Engineer: Which surface does the binder cover?

Analyst: It covers the face of a beta sheet and the neighbouring loops on small ribosomal subunit protein bS6, from an unclassified Candidatus Cloacimonadota bacterium. The structures and the shifts in binding are all computed, not measured.

Engineer: The target sequence is: MIKDYELMIMYTPKLKPEEADLANEAALNQLKEAGAEIIKTDPWGKRMLAYPIDKLQEAYYYVNYLKLDSLAVKDIQASFNINEKMIRHMFVALDSK

The starting minibinder is: MEVVEIRMPYEAAKKIFKILLREAREAKDPKEKRRLQDIAIGFFAAIKDHKGQEIITVYVVED

A model of the two together, with the target as the first chain:
């Protein structure tokens, strides 16, 4: 079933801003290869963390808005989990019944 | 930098996170948008670090 998702991705602060943009572009390309339609990407920029995550005190956050078959989500999550630039990610289904 | 602690049920935190994402997307005022985003980031961290406890603590960065 095709669903609308918000996908939040947290990238390592070790990247320069242009490198974080490129990392998110690579994630978007991977989503498109899995059949996603990218609606919008909202870069939130580098933000301070309330507590260290993996000894980091900052990170880049992106929220990507997309349409994707829900059956494709697990394989993408597995790929993102081993991506060294991605610290965390989460798919949030929008307007589900 | 100041950090605020919020305790709540995990299931409520998941619902609030979805609301925060929507509100941040729709916000017109840049300061309100950024504030909603910083709050959402705190919820994101607490949800991803969840270890099965029913009540969680959300930590939010405040100006």

Is binding diminished by I41A, in the binder's second helix?

Analyst: Yes, it is predicted to be diminished. Isoleucine lies against the target's W44, R47 and Y61, whereas alanine reaches only Y61. The short side chain probably leaves that space underfilled, and we keep the starting design.

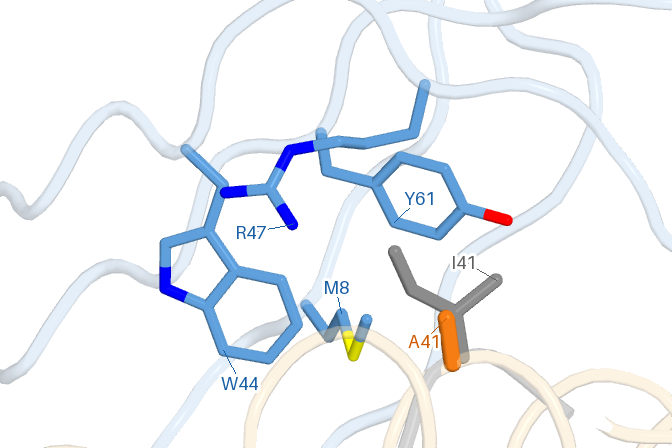
I41A near target M8, W44, R47 and Y61, with the old side chain gray, the new one orange and target residues blue. Throughout, dashed lines are the polar contacts of just the one model drawn; a bond that most other predictions lack is treated as absent in the text.

Engineer: Does L21K, in the first helix, enhance affinity over the running best?

Analyst: No, predicted affinity falls, so leucine stays. It touches the target's E6, W44 and V92. Lysine gains a salt bridge to E6, but both it and binder F17 lose V92. The charge pair apparently cannot replace that nonpolar packing.

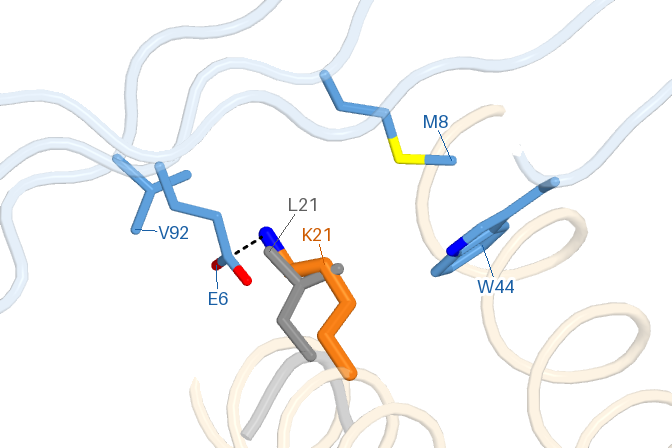
L21K with target E6, M8, W44 and V92.

Engineer: Which direction does binding move with F44W, in the second helix?

Analyst: Upward in the prediction, making this the running best. Phenylalanine sits among the target's M8, M10, Y61, R88, H89 and M90, and tryptophan keeps them all while adding I9. The broader ring may fill this largely nonpolar patch better, though other contacts shift too: binder A45 gains a backbone hydrogen bond to target Y51, and binder F17 loses target M90 and V92.

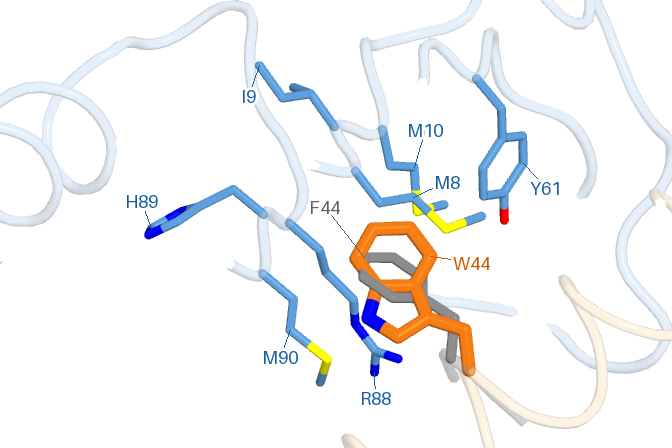
F44W with target M8, I9, M10, Y61, R88, H89 and M90.

Engineer: Any binding benefit from R34W, earlier in that helix?

Analyst: None. It is a predicted liability, and arginine stays. Both residues rest against target R47, and tryptophan removes a like-charge pairing while adding a backbone hydrogen bond. Those contacts don't explain the decline.

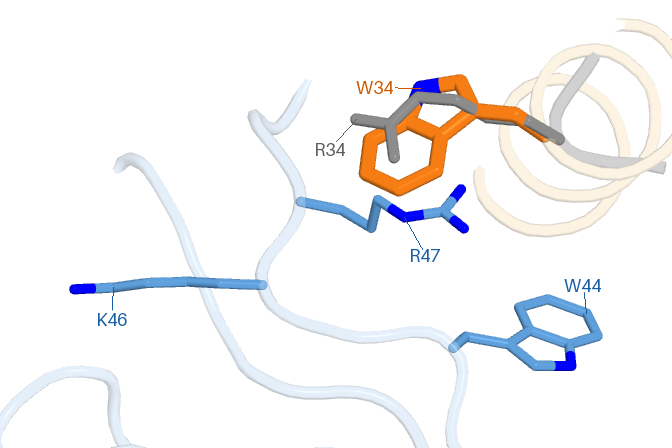
R34W with target W44, K46 and R47.

Engineer: Is binding diminished in the A45N variant, also on the second helix?

Analyst: No, modelled binding is about the same. Asparagine gives up alanine's packing and backbone hydrogen bond with target Y51, instead touching I53 and hydrogen bonding to Y61 and R88. It looks like an even trade, and alanine remains.

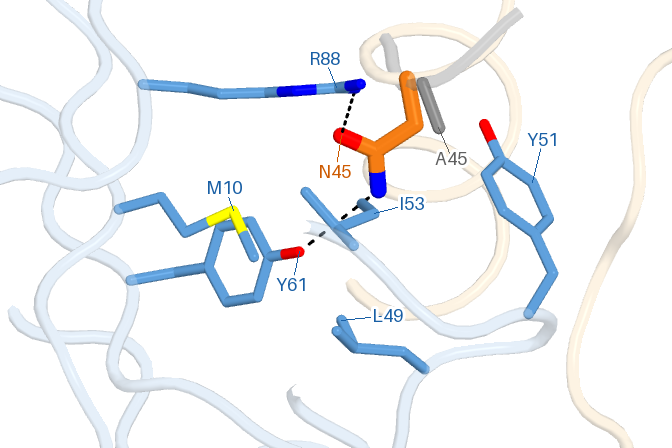
A45N with target M10, L49, Y51, I53, Y61 and R88.

Engineer: Does D38N, in the same helix, improve on the running best?

Analyst: Yes, predicted affinity is enhanced, and the change carries forward. Aspartate's salt bridge to target R47 becomes a neutral hydrogen bond, and binder V61 picks up target M48. Asparagine may be cheaper to strip of water, but the contacts alone don't establish that.

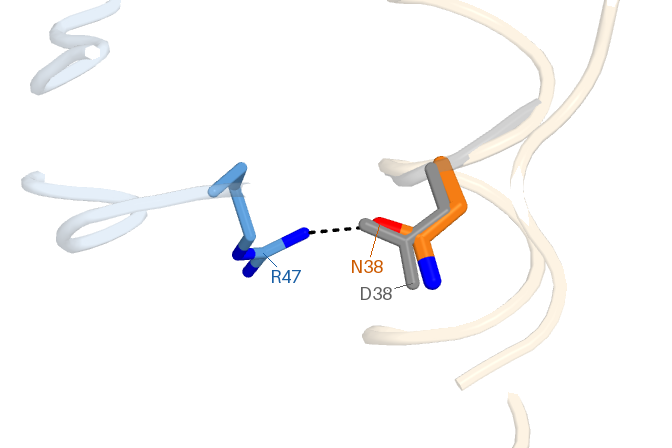
D38N with target R47.

Engineer: Which way does binding move with F17R, in the first helix?

Analyst: Sharply downward in the model, so phenylalanine stays. Its ring rests on target M8. Arginine leaves M8 for V92 and a salt bridge with E6, while binder W44 loses target I9. A charged group probably makes poor cover for the methionine.

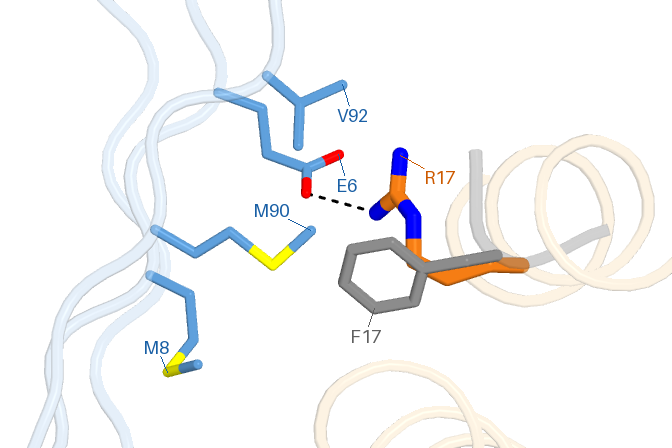
F17R with target E6, M8, M90 and V92.

Engineer: Any benefit from W44R in the binder?

Analyst: None. It carries a large predicted penalty and is dropped. Arginine retains the target's M8, R88 and M90 and hydrogen bonds to the H89 backbone, but loses the tryptophan's packing on I9, M10 and Y61. It also brings positive charge close to R88, which likely adds to the cost.

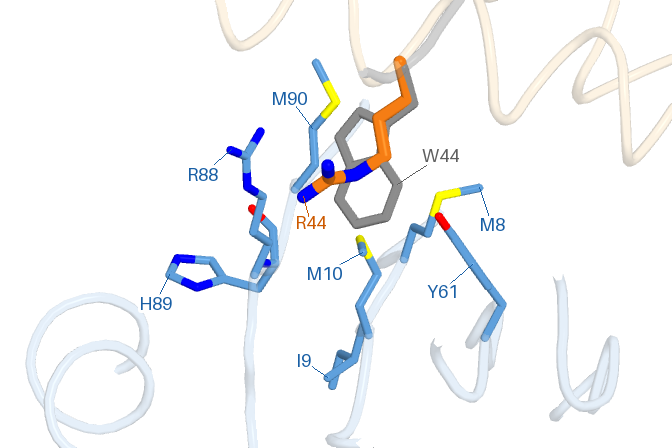
Binder W44R with target M8, I9, M10, Y61, R88, H89 and M90.

Engineer: Is binding diminished with W44H at that position?

Analyst: Yes, predicted binding is greatly diminished, so tryptophan stays. Histidine holds the target's M8, M10, R88 and M90 but misses I9, Y61 and H89. Aromaticity alone seems insufficient when the ring is small and polar.

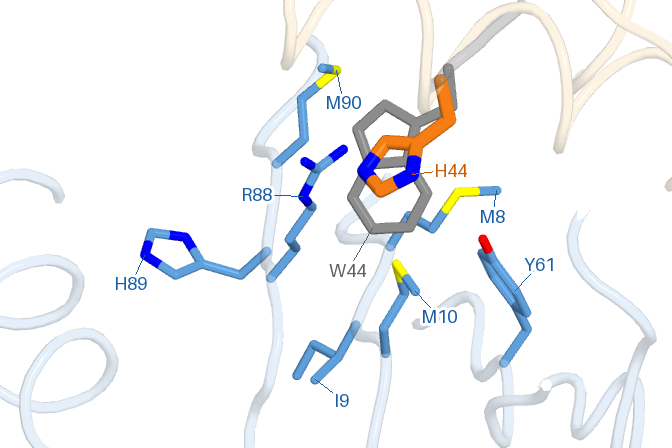
Binder W44H with target M8, I9, M10, Y61, R88, H89 and M90.

Engineer: Does V61W, on the binder's second strand, enhance affinity?

Analyst: No, it is expected to weaken it, and valine remains. Valine lies along the target's M48, L49 and A50. Tryptophan keeps L49 and A50, hydrogen bonds to the M48 backbone and reaches Y51, but binder A45 and D49 both lose their hydrogen bonds to Y51. The extra bulk may disturb the fit there.

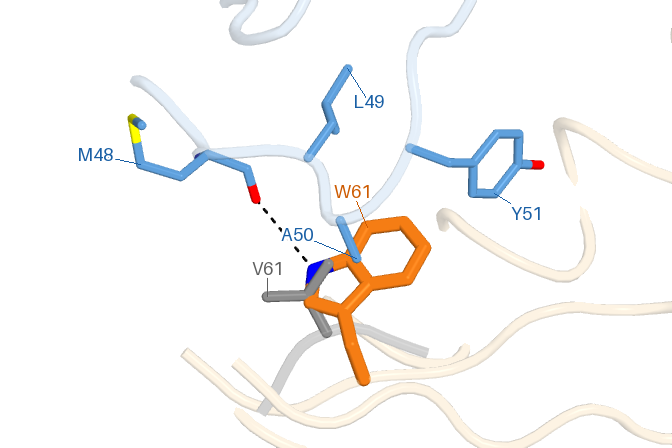
V61W with target M48, L49, A50 and Y51.

Engineer: Where does binding go with D49K, at the end of the second helix?

Analyst: Steeply downward, by prediction, so aspartate stays. It hydrogen bonds to target Y51 and forms a salt bridge with R88. Lysine does neither and only grazes P52. Reversing the charge beside R88 probably removes an anchor.

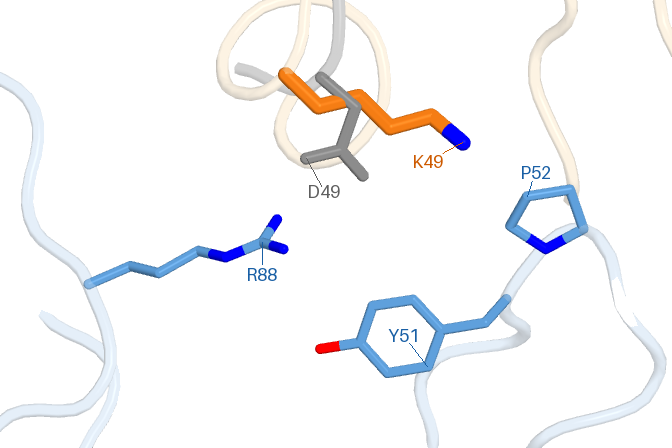
D49K with target Y51, P52 and R88.

Engineer: Any benefit from R25K, in the first helix?

Analyst: No predicted benefit or harm, and arginine is kept. Lysine preserves the packing on target Y65 but drops the salt bridge to E6, which suggests that bridge contributes little.

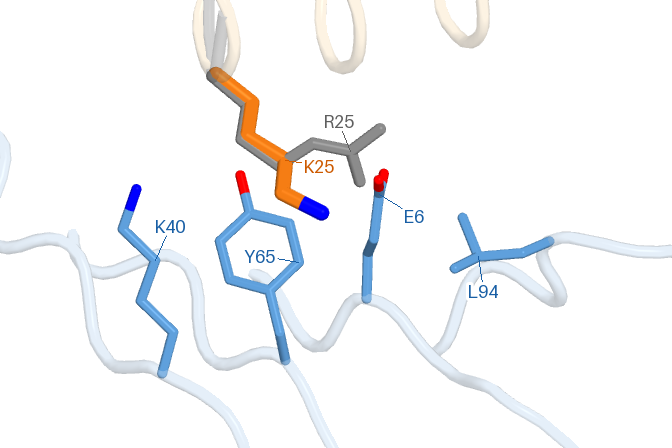
R25K with target E6, K40, Y65 and L94.

Engineer: Is binding diminished in the L21Y variant?

Analyst: Yes, severely in the prediction, so leucine remains. Tyrosine keeps the target's E6 and W44 and exchanges V92 for M8 and V63. Meanwhile, binder F17 loses target M8, binder W44 loses I9, and binder K33 loses its salt bridge to D42. The larger ring seems to unsettle its neighbours.

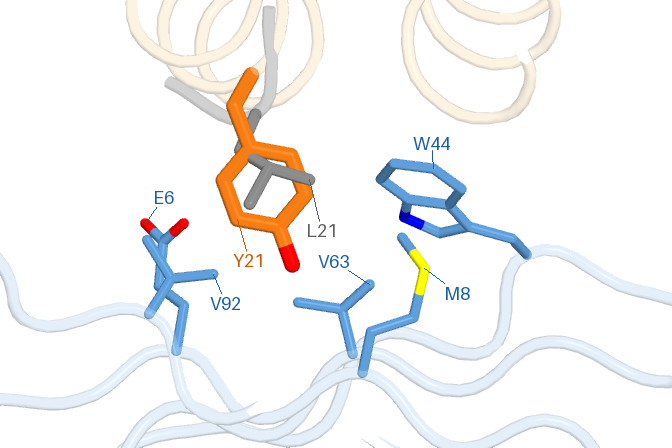
L21Y with target E6, M8, W44, V63 and V92.

Engineer: Does returning the binder to phenylalanine, W44F, enhance affinity?

Analyst: No, computed affinity is comparable, and tryptophan is retained. Phenylalanine covers the same patch except target I9, while binder F17 and I47 regain target V92 and M90, respectively. Tryptophan's earlier advantage doesn't reappear now that D38N is present, so either large hydrophobic ring appears suitable.

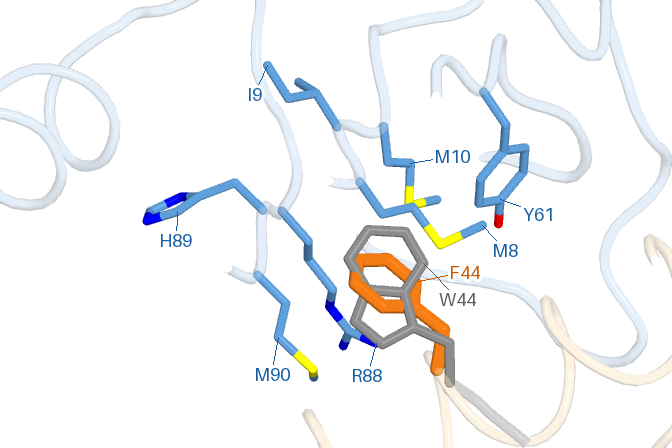
Binder W44F with target M8, I9, M10, Y61, R88, H89 and M90.

Engineer: Which direction does binding take with I41G?

Analyst: Far downward in the model, so isoleucine stays. Its packing on the target's W44, R47 and Y61 shrinks to a faint touch on W44. As with alanine, lost bulk is the likely cause, and glycine may also loosen the helix.

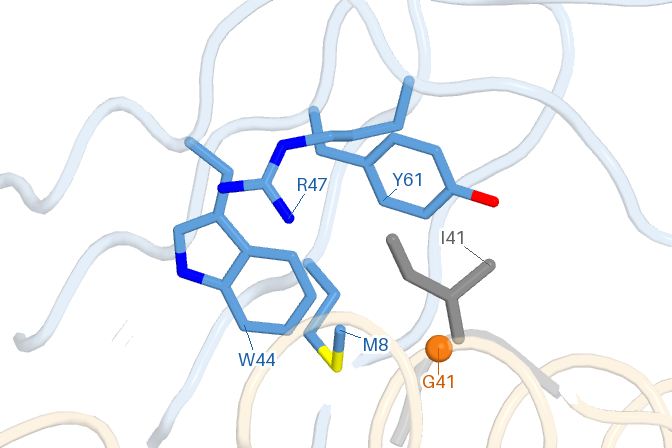
I41G with target M8, W44, R47 and Y61.

Engineer: Any binding benefit from F17L?

Analyst: None. It is predicted to hurt, and phenylalanine remains. Leucine loses target M8 and only brushes M90, although binder L21 picks up M8. Like arginine, it fails to reproduce the ring's contact, so being hydrophobic seems not to be enough.

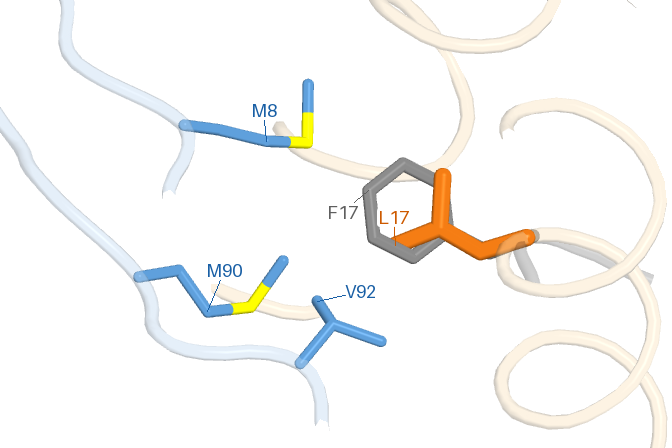
F17L with target M8, M90 and V92.

Engineer: Is binding diminished by K48M, in the second helix?

Analyst: No, predicted binding is enhanced, and the change is kept. Methionine preserves lysine's packing on the target's R88 and M90 but gives up a hydrogen bond to the H89 backbone. Keeping a long side chain while removing positive charge near R88 plausibly outweighs that loss.

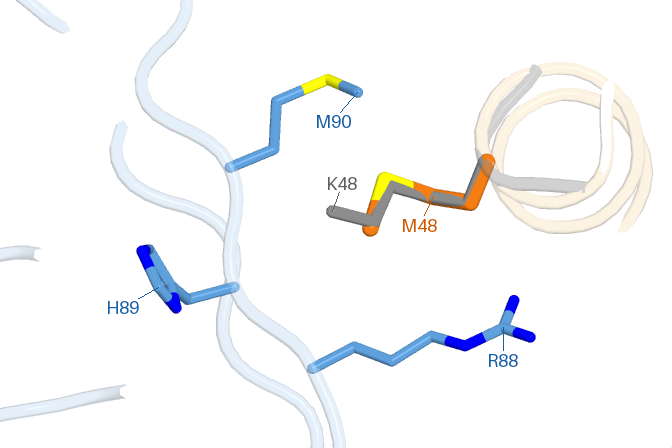
K48M with target R88, H89 and M90.

Engineer: Which design is best overall?

Analyst: The one combining F44W, D38N and K48M. It is predicted to bind far better than the start, with a confidently modelled interface. Its sequence is: MEVVEIRMPYEAAKKIFKILLREAREAKDPKEKRRLQNIAIGFWAAIMDHKGQEIITVYVVED

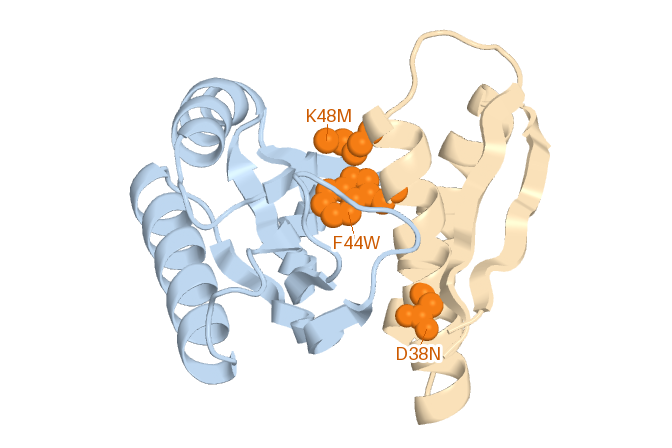
The whole final complex, with the target pale blue, the binder pale orange and side chains that differ from the start as orange spheres.

Engineer: What does this target want from a binder?

Analyst: The predictions favor a large hydrophobic ring, tryptophan or phenylalanine, at binder position 44, over the target's M8, M10, Y61 and M90. Around it they favor phenylalanine at binder 17 against target M8, leucine at 21 against target W44, and isoleucine at 41 against target W44, R47 and Y61.

At the edges, they prefer aspartate at binder 49 for target R88 and Y51, uncharged methionine at 48 beside target R88 and M90, and asparagine at 38 for target R47. Binder positions 25 and 45 tolerate the changes tried.

They disfavor positive charge at binder 17, 21, 44 or 49, shrinking 17 or 41, histidine at 44, and bulky rings at 21, 34 or 61. On this surface, a new salt bridge is not predicted to make up for lost nonpolar packing.